# Fitting a nanobody to the strands of a DUF5110 protein

A site built largely from β-strands poses a mixed chemical problem. Its exposed backbone needs hydrogen-bond partners, its hydrophobic side chains need cover, and its acidic groups must not be stripped of water without compensation. Here the site belongs to a DUF5110 domain-containing protein from Bacteroidota, and the binder is a nanobody. All structures and binding outcomes below are computed rather than measured.

Target sequence, possibly one domain of the protein: MNEISLYAFPDKKESSFDFYEDDGTSLEYRKGSYSVSHITLKAIDDESILEIGGANGEFKGKIANRQWNIIMHVENKPVSVRCNEKLIPDEKYFWDESRKELTISGIIAPAIVKVKR

Starting nanobody: QVQLQESGGGLVQAGGSLRLSCAASGSNLSIDNSGWYRQAPGKQRELVAHSDSEIMLIYADSVKGRFTISRDNAKNTVYLQMNSLKPEDTAVYYCNAGLDDDDDPRVIYWGQGTQVTVSS

Co-folded model of the target and the binder:
Amino acid sequence: MNEISLYAFPDKKESSFDFYEDDGTSLEYRKGSYSVSHITLKAIDDESILEIGGANGEFKGKIANRQWNIIMHVENKPVSVRCNEKLIPDEKYFWDESRKELTISGIIAPAIVKVKR
Amino acid sequence: QVQLQESGGGLVQAGGSLRLSCAASGSNLSIDNSGWYRQAPGKQRELVAHSDSEIMLIYADSVKGRFTISRDNAKNTVYLQMNSLKPEDTAVYYCNAGLDDDDDPRVIYWGQGTQVTVSS
């Protein structure tokens, strides 16, 4: 499985965490083969910003081009969506007005996703 | 000293539901982040769900819409609600968690695992 769904609820308080993966052969923290991706989320001014860092580290079975599907809860249809400074065309993302959810599929880390409100 | 204990596993027919629990003991520190992983026989351990805070939730695509991670901070317990179970969900399920520890915020604790078996 190379797809992961991330549900994001942007807030003025920044949230971050380290996404950890390994091959399941070691439970020893800081030993063995593993990777870490640093992920942050915040809302500032008229934008919600999600950063998904690259997976640092190697282990047997690591997924080279893991696809991230982002489901972001926002109050209004976004004015624009950018990934790594490039505008994502409206037909490449989906806005669900009834659920207040924006879905952006197929994101490959490292990525900085900016959603303008 | 810190221990995580999973519970709630068992045998269930396809289409059924189970709720796994993961309780932290041996410390007064609150769970900072937590996740559920699973490992089927002969396979690598894979992420099922992760929760950093009420702001970010992560799910493997294979369980999206069927599984829900949640936590009860008062009980220092993490849950995995598993609905519409399929035989391919059969695995040992492990929880992990980091605690609010200013001295070493990157320490991740792992549980011993709980078996989930889904029969057709």
């Amino acid at each position: 499985m190379n797809e992961i769904s991330l549900y994001a609820f942007p807030d003025k308080k920044e949230s971050s965490f380290d996404f950890y993966e390994d091959d399941g052969t070691s439970l020893e923290y800081r030993k063995g083969s593993y990777s870490v991706s640093h992920i942050t989320l915040k809302a500032i001014d008229d934008e919600s910003i999600l950063e998904i860092g690259g997976a640092n580290g190697e282990f047997k079975g690591k997924i080279a081009n893991r696809q991230w599907n982002i489901i972001m809860h926002v109050e209004n249809k976004p004015v624009s969506v950018r990934c790594n400074e490039k505008l994502i065309p409206d037909e490449k993302y989906f806005w669900d007005e009834s659920r207040k959810e924006l879905t952006i599929s197929g994101i490959i880390a490292p990525a900085i996703v900016k959603v303008k409100r | 000293q810190v221990q995580l204990q999973e519970s709630g596993g068992g045998l269930v027919q396809a289409g059924g539901s189970l709720r796994l629990s993961c309780a932290a003991s041996g410390s007064n520190l609150s769970i900072d982040n937590s996740g559920w992983y699973r490992q089927a026989p002969g396979k690598q351990r894979e992420l099922v769900a992760h929760s950093d805070s009420e702001i970010m939730l992560i799910y493997a695509d294979s369980v999206k819409g069927r599984f829900t991670i949640s936590r009860d901070n008062a009980k220092n317990t993490v849950y995995l609600q598993m609905n519409s179970l399929k035989p391919e969900d059969t695995a040992v399920y492990y929880c992990n968690a980091g605690l609010d520890d200013d001295d070493d915020p990157r320490v991740i604790y792992w549980g011993q695992g709980t078996q989930v078996t889904v029969s057709s």

Numbering is sequential along each chain and follows no antibody scheme. At the start, the nanobody's CDR2 pairs its backbone with target S5, Y7 and F9, while framework R45 forms a salt bridge with target D22. Each mutant is made from, and compared with, the template: the best design so far, replaced only when a mutant improves on it.

## 1. D32Y and I58V

Would D32Y with I58V make predicted binding worse or better?

Worse. Binder I58, in CDR2, rests against target L6, F17 and W68. The shorter valine no longer reaches W68, and binder Q44 leaves target D23. Position 32, in CDR1, has no lasting contact either way. Poorer hydrophobic filling is plausible, but the changes cannot be separated here.

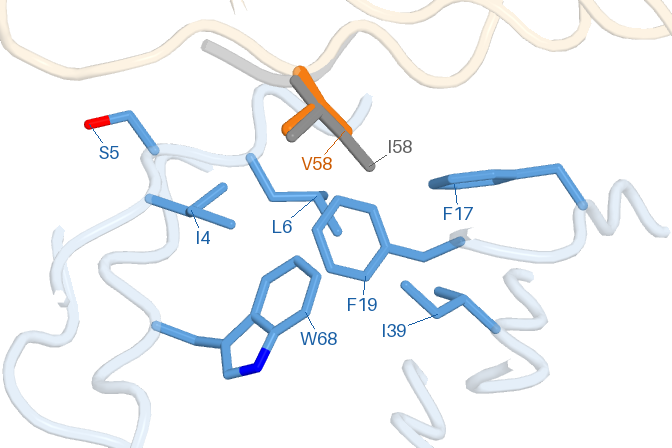
I58V, with the old side chain gray, the new one orange, and target residues including L6, F17 and W68 blue. In every panel, a dashed line is a polar contact in that particular model; some don't hold up in repeat predictions, and the text doesn't count them.

## 2. R106L

If R106L were made, would you expect a stronger or weaker binder?

Neither; the prediction is comparable to before. Binder R106, in CDR3, has no steady partner. Leucine settles against target D18 while binder Q44 loses target D23, with no evident net benefit.

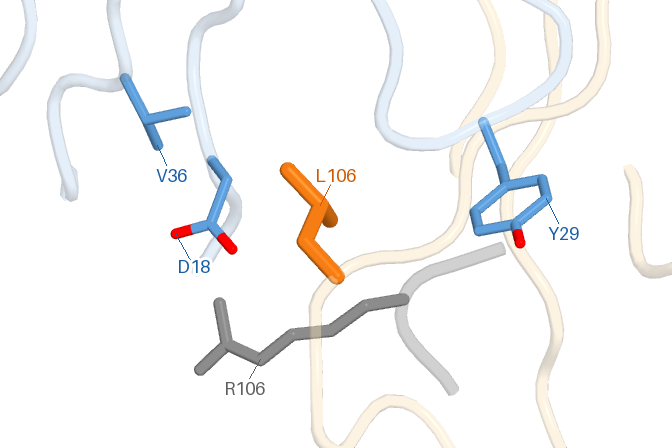
R106L with target D18, Y29 and V36.

## 3. M56L

Judge the M56L mutant: does modelled binding drop?

Yes, it drops. Binder M56, in CDR2, nestles among target L6, S15, F17, I39 and L41, whereas leucine keeps only L6. Binder D52 also loses target F17, and binder D61 its backbone bond to target E3. Methionine's long, flexible chain probably reaches where branched leucine cannot.

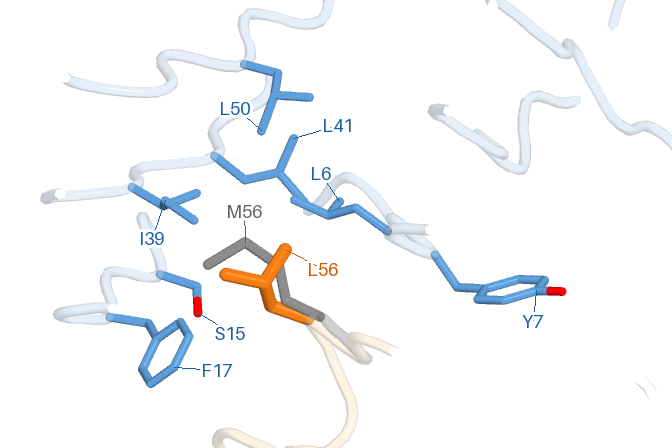
M56L with target L6, S15, F17, I39 and L41.

## 4. S53Y and I55D

Hypothetically, would S53Y with I55D make computed binding worse or better?

Worse. In CDR2, binder S53 grazes target S15, and tyrosine finds no steady partner. Binder D55 keeps isoleucine's backbone bond to target F9 and its contact with S15, even adding a hydrogen bond there, but lies near target D11. Repulsion between the acids may contribute, as may S53Y.

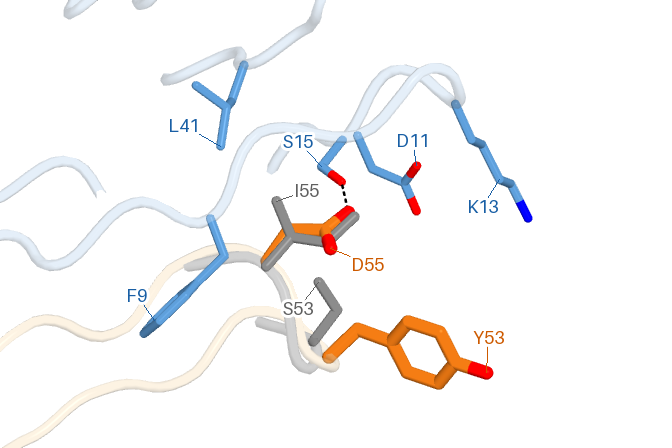
I55D and S53Y with target F9, D11 and S15.

## 5. Y59R and I108V

If Y59R and I108V were made, would you predict a stronger or weaker binder?

Much weaker, and no reliable complex is predicted. In the template, binder Y59 pairs with the backbone of target S5 and leans on target Y7, while CDR3's I108 has no steady contact. Losing the aromatic ring is the likelier cause, though neither change is isolated.

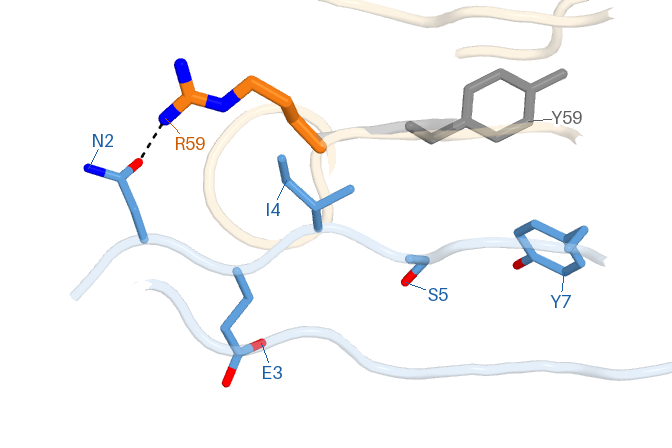
Y59R with target E3, S5 and Y7.

## 6. L57V and I58T

Judge the mutant with L57V and I58T: does predicted binding drop?

Yes, sharply, and the nanobody can no longer be placed with confidence. In the template, binder L57 bonds to the backbone of target Y7, and I58 covers target L6, F17 and W68. Threonine's hydroxyl may suit that hydrophobic patch poorly, but valine could share the blame.

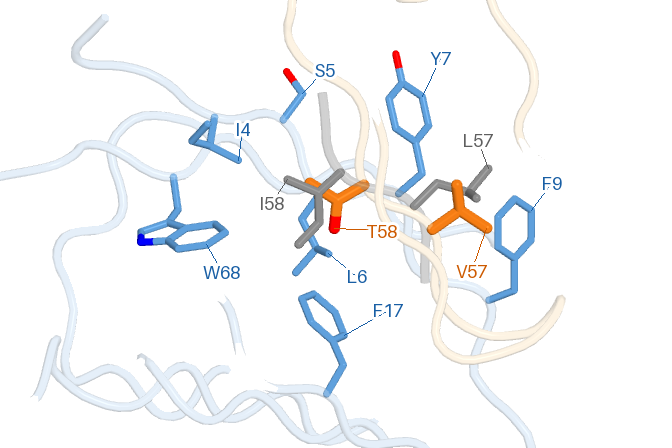
I58T and L57V with target L6, Y7, F17 and W68.

## 7. L57R

Would L57R make the modelled nanobody worse at binding or better?

Worse. Arginine keeps leucine's backbone bond to target Y7. Binder Q44 loses target D23, but that also happens harmlessly in mutant 2, so the contacts do not explain the decline.

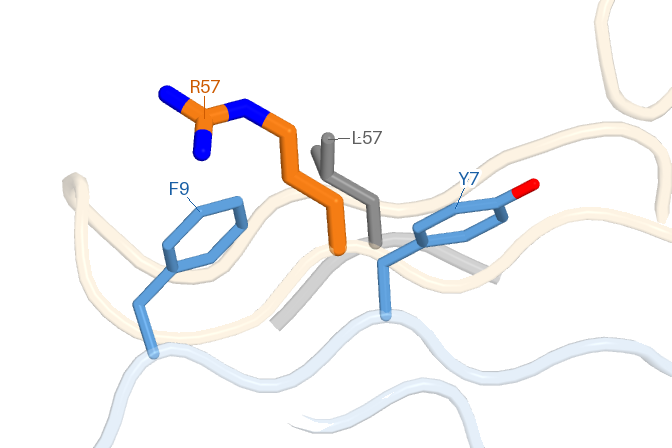
L57R with target Y7 and F9.

## 8. I55A and G98Q

With I55A and G98Q, would you expect a stronger or weaker binder?

Stronger, by prediction. Binder A55 keeps the backbone bond to target F9 but gives up isoleucine's contact with target S15, which also loses its hydrogen bond to binder D52. Position 98, in CDR3, has no steady contact before or after. The contacts leave the gain unexplained, though position 55 apparently needs no bulky side chain. Both changes enter the template.

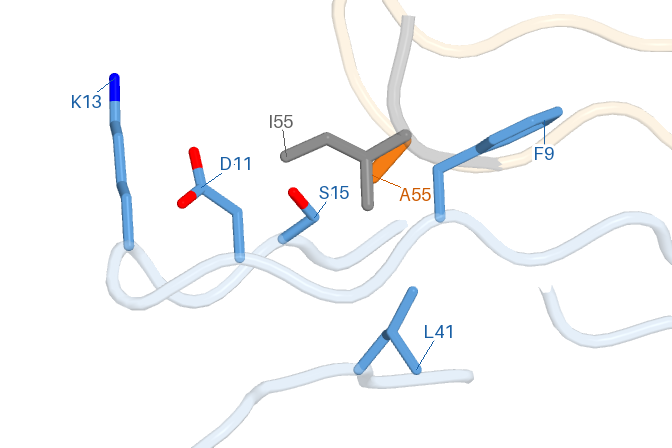
I55A with target F9, S15 and L41.

## 9. D32Y

Judge the D32Y mutant: does computed binding drop?

No, it holds steady. Binder D32 has no regular partner, whereas tyrosine hydrogen-bonds to the backbone of target S16. Meanwhile binder L57 loses the contact it makes with target F9 in this template. Gain and loss may cancel, and D32 stays.

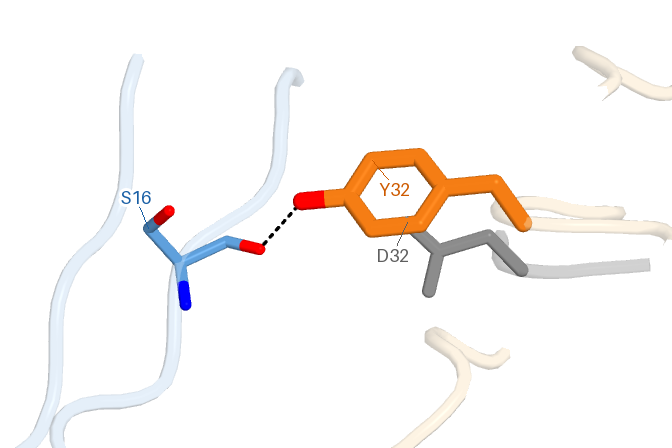
D32Y with target S16.

## 10. L57E and Y59W

Hypothetically, would L57E with Y59W make predicted binding worse or better?

Worse. Both positions keep their backbone bonds, and tryptophan lies against target Y7 as tyrosine does. Glutamate, however, loses leucine's contact with target F9. New contacts from binder Q39 to target G24 and binder M56 to target A8 do not compensate. Together with L57R, this suggests that position 57 tolerates charge poorly, although tryptophan may also contribute.

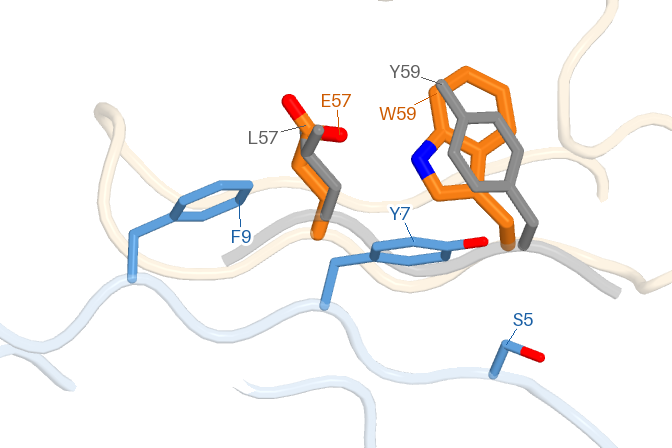
L57E and Y59W with target S5, Y7 and F9.

## 11. R106L

If R106L were made on the present template, would you predict a stronger or weaker binder?

Stronger, in the model. Binder R106 now has a salt bridge with target D18, which leucine trades for contact with target Y20. Binder Q98 gains a hydrogen bond to the backbone of target D18, while binder D61 loses one to target S5. Covering an aromatic ring may be worth more than the ion pair, which would fit mutant 2, where leucine misses Y20 and brings no gain. L106 joins the template.

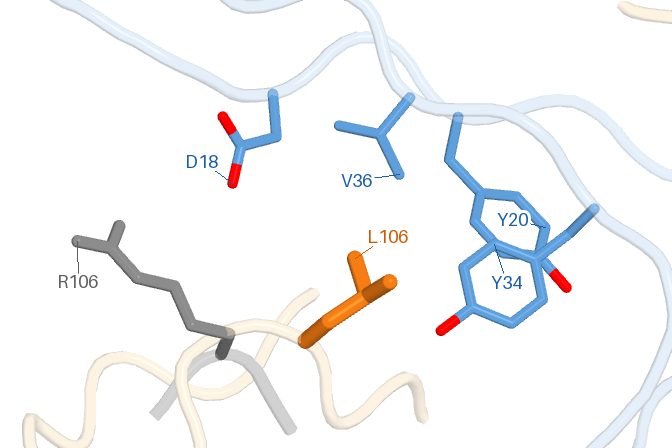
R106L with target D18, Y20, Y34 and V36.

## 12. I108R

Judge the I108R mutant: does modelled binding drop?

Yes, it drops. Binder I108 now lies against target Y20. Arginine does too, but binder Q98 loses its bond to the backbone of target D18. A compact hydrophobic side chain may seat CDR3 better than a long, charged one.

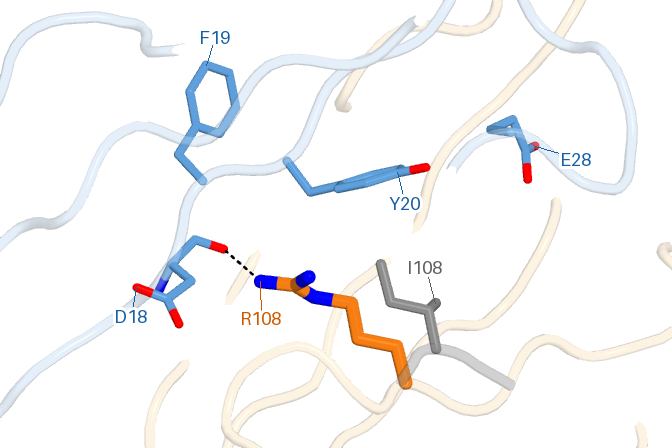
I108R with target D18, F19, Y20 and E28.

## 13. D32Y and I58V

Would D32Y with I58V make this template's computed binding worse or better?

Far worse. Binder I58 touches target L6, F17, F19 and W68; valine picks up I4 but loses F19 and W68. Binder Y32 gains a bond to the backbone of target S16. Elsewhere, binder Q44 and Q98 lose target D23 and D18 respectively, and binder D61 switches its hydrogen bonding from target E3 to S5. Either change could be responsible.

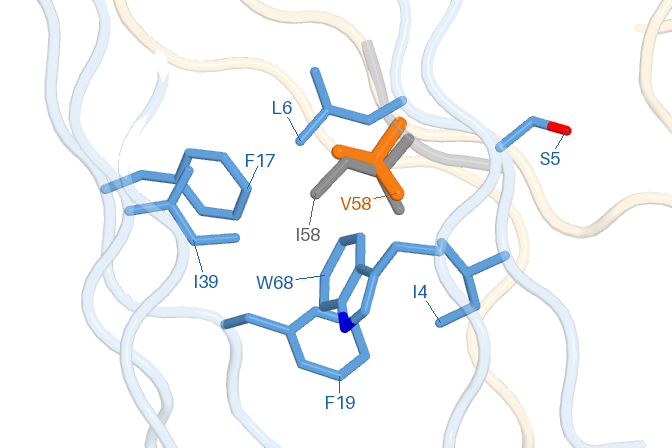
I58V with target I4, L6, F17, F19 and W68.

## 14. D32Y

If D32Y alone were made now, would you expect a stronger or weaker binder?

Much weaker, by prediction. Where aspartate has no steady contact, tyrosine only brushes target S16. Binder I58 gains target I4, but binder Q44 and Q98 lose their bonds to the backbones of target K60 and D18. The same change is neutral in mutant 9, so the ring may disturb the fit adopted with L106. Mutant 13's decline therefore cannot be pinned on valine.

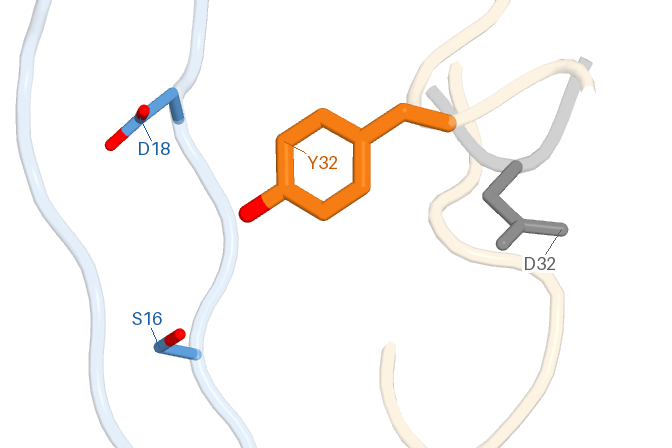
D32Y with target S16 and D18, the old binder superimposed on the new pose.

## 15. N33S and I108R

Judge the mutant with N33S and I108R: does predicted binding drop?

Yes, steeply. Binder N33, in CDR1, lightly touches target F17, and serine loses that contact. Position 108 still meets target Y20, but the framework loosens: binder R45 loses its salt bridge to target D22, and Q44 leaves target D23 and K60. I108R alone costs less, suggesting that N33S adds to the damage.

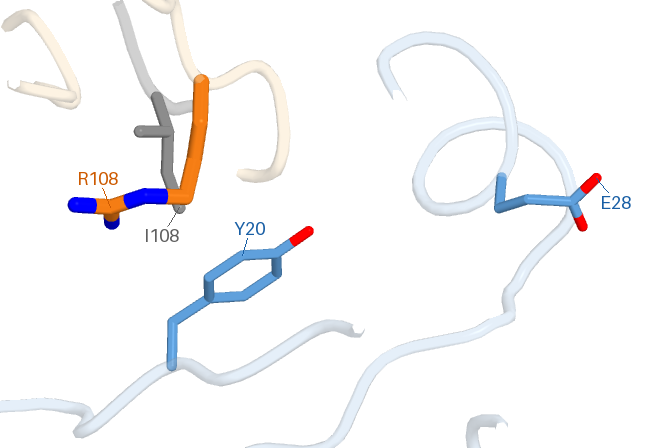
I108R with target Y20 and E28.

## 16. D52N and Y59N

Hypothetically, would D52N with Y59N make modelled binding worse or better?

Far worse, with no trustworthy arrangement of the complex. In the template, binder D52 lies against target F17, while Y59 bonds to target S5 and covers target Y7. As in mutant 5, removing the ring at 59 is a suspect, but again it comes with another change.

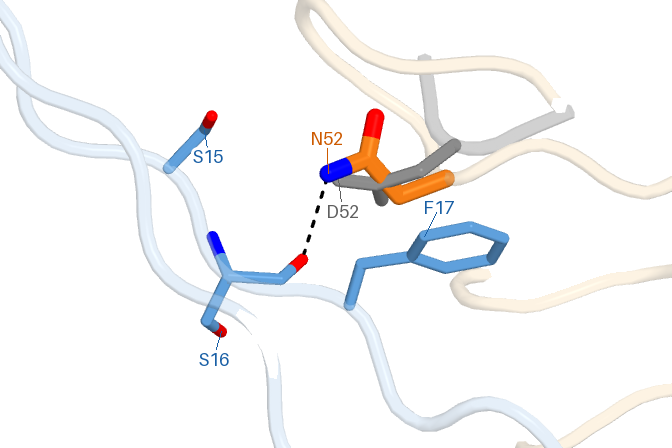
D52N with target S15, S16 and F17.

## 17. D52G and L106P

If D52G and L106P were made, would you predict a stronger or weaker binder?

Stronger, as modelled. Binder P106 extends leucine's contact with target Y20 to Y34 and V36. Glycine at 52 only skims target S16 and F17, while binder N33 settles onto F17 and bonds to the backbone of target D18. Binder M56 trades target L6 for T40, binder Y37 loses its bond to target Y20, and binder Q44 leaves target D23.

Proline may stiffen CDR3 against the hydrophobic patch, and glycine may make room for N33, but neither earns the credit alone. Both enter the template.

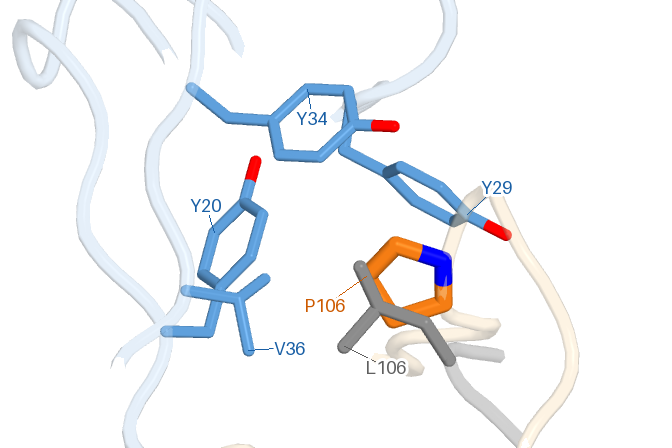
L106P with target Y20, Y29, Y34 and V36.

## 18. Y59F and Q98R

Judge the mutant with Y59F and Q98R: does computed binding drop?

Yes, greatly. Binder F59 keeps tyrosine's contacts with target S5 and Y7. Binder Q98 now only grazes target D18 and Y20, whereas arginine forms a salt bridge with D18. Binder Y37 and W110 gain target Y20 and Y29 respectively, but binder K64 loses target S5 and Y7, and binder D104 loses target Y34. Either the missing hydroxyl or the new ion pair may shift the fit.

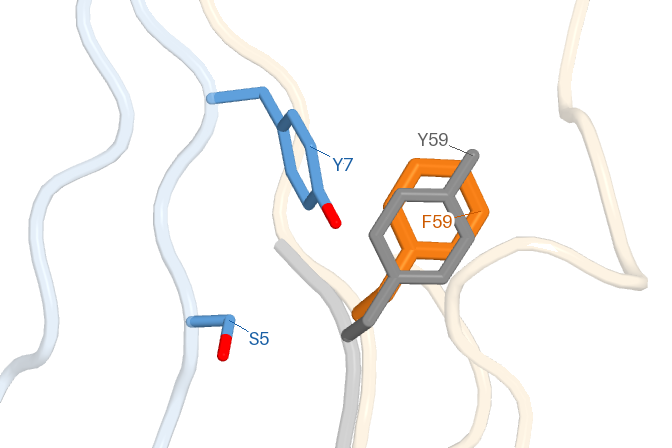
Y59F with target S5 and Y7.

## 19. D104Y

Would D104Y make predicted binding worse or better?

Neither better nor worse. Binder D104, in CDR3, hydrogen-bonds to target Y34, and tyrosine finds no lasting partner. That bond appears dispensable, and the template is unchanged.

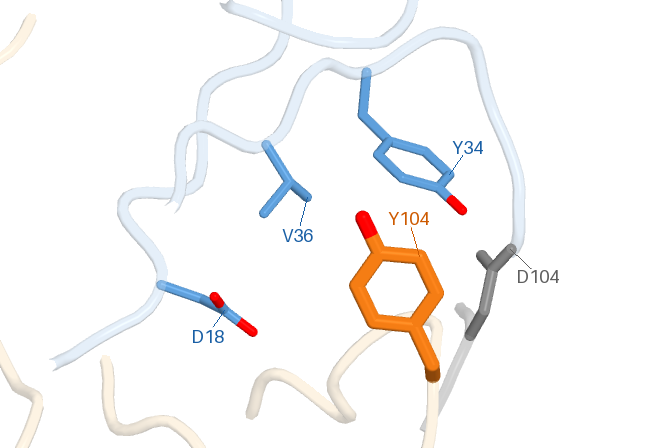
D104Y with target D18, Y34 and V36.

## What this target wants

The best design is mutant 17, carrying D52G, I55A, G98Q and R106P relative to the start. It is predicted to bind far better than the starting nanobody, with a confidently modelled interface.

Final sequence: QVQLQESGGGLVQAGGSLRLSCAASGSNLSIDNSGWYRQAPGKQRELVAHSGSEAMLIYADSVKGRFTISRDNAKNTVYLQMNSLKPEDTAVYYCNAQLDDDDDPPVIYWGQGTQVTVSS

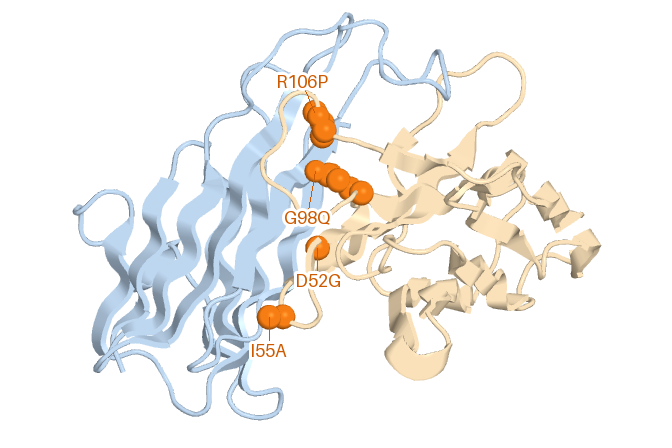
The whole final complex, with the target pale blue, the binder pale orange, and side chains that differ from the start as orange spheres.

The predictions favor a CDR2 whose positions 55, 57 and 59 pair with the backbone of target F9, Y7 and S5. Alanine suffices at 55, leucine fares best at 57, and tyrosine is the safest choice at 59, although its replacements all come with other changes. Between them, flexible M56 and hydrophobic I58 cover the patch around target F17, joined by binder N33.

In CDR3, they favor compact nonpolar side chains, with P106 and I108 against target Y20 and the proline also reaching Y34 and V36. Glycine at 52 and glutamine at 98 accompany predicted gains, and framework R45 retains its salt bridge to target D22.

They disfavor leucine at binder position 56, charge at 57, arginine at 108, tyrosine at 32 alongside L106, and possibly an acid at 55 or a smaller residue at 58. Near target D18, they favor covering the neighboring aromatic surface over adding a salt bridge.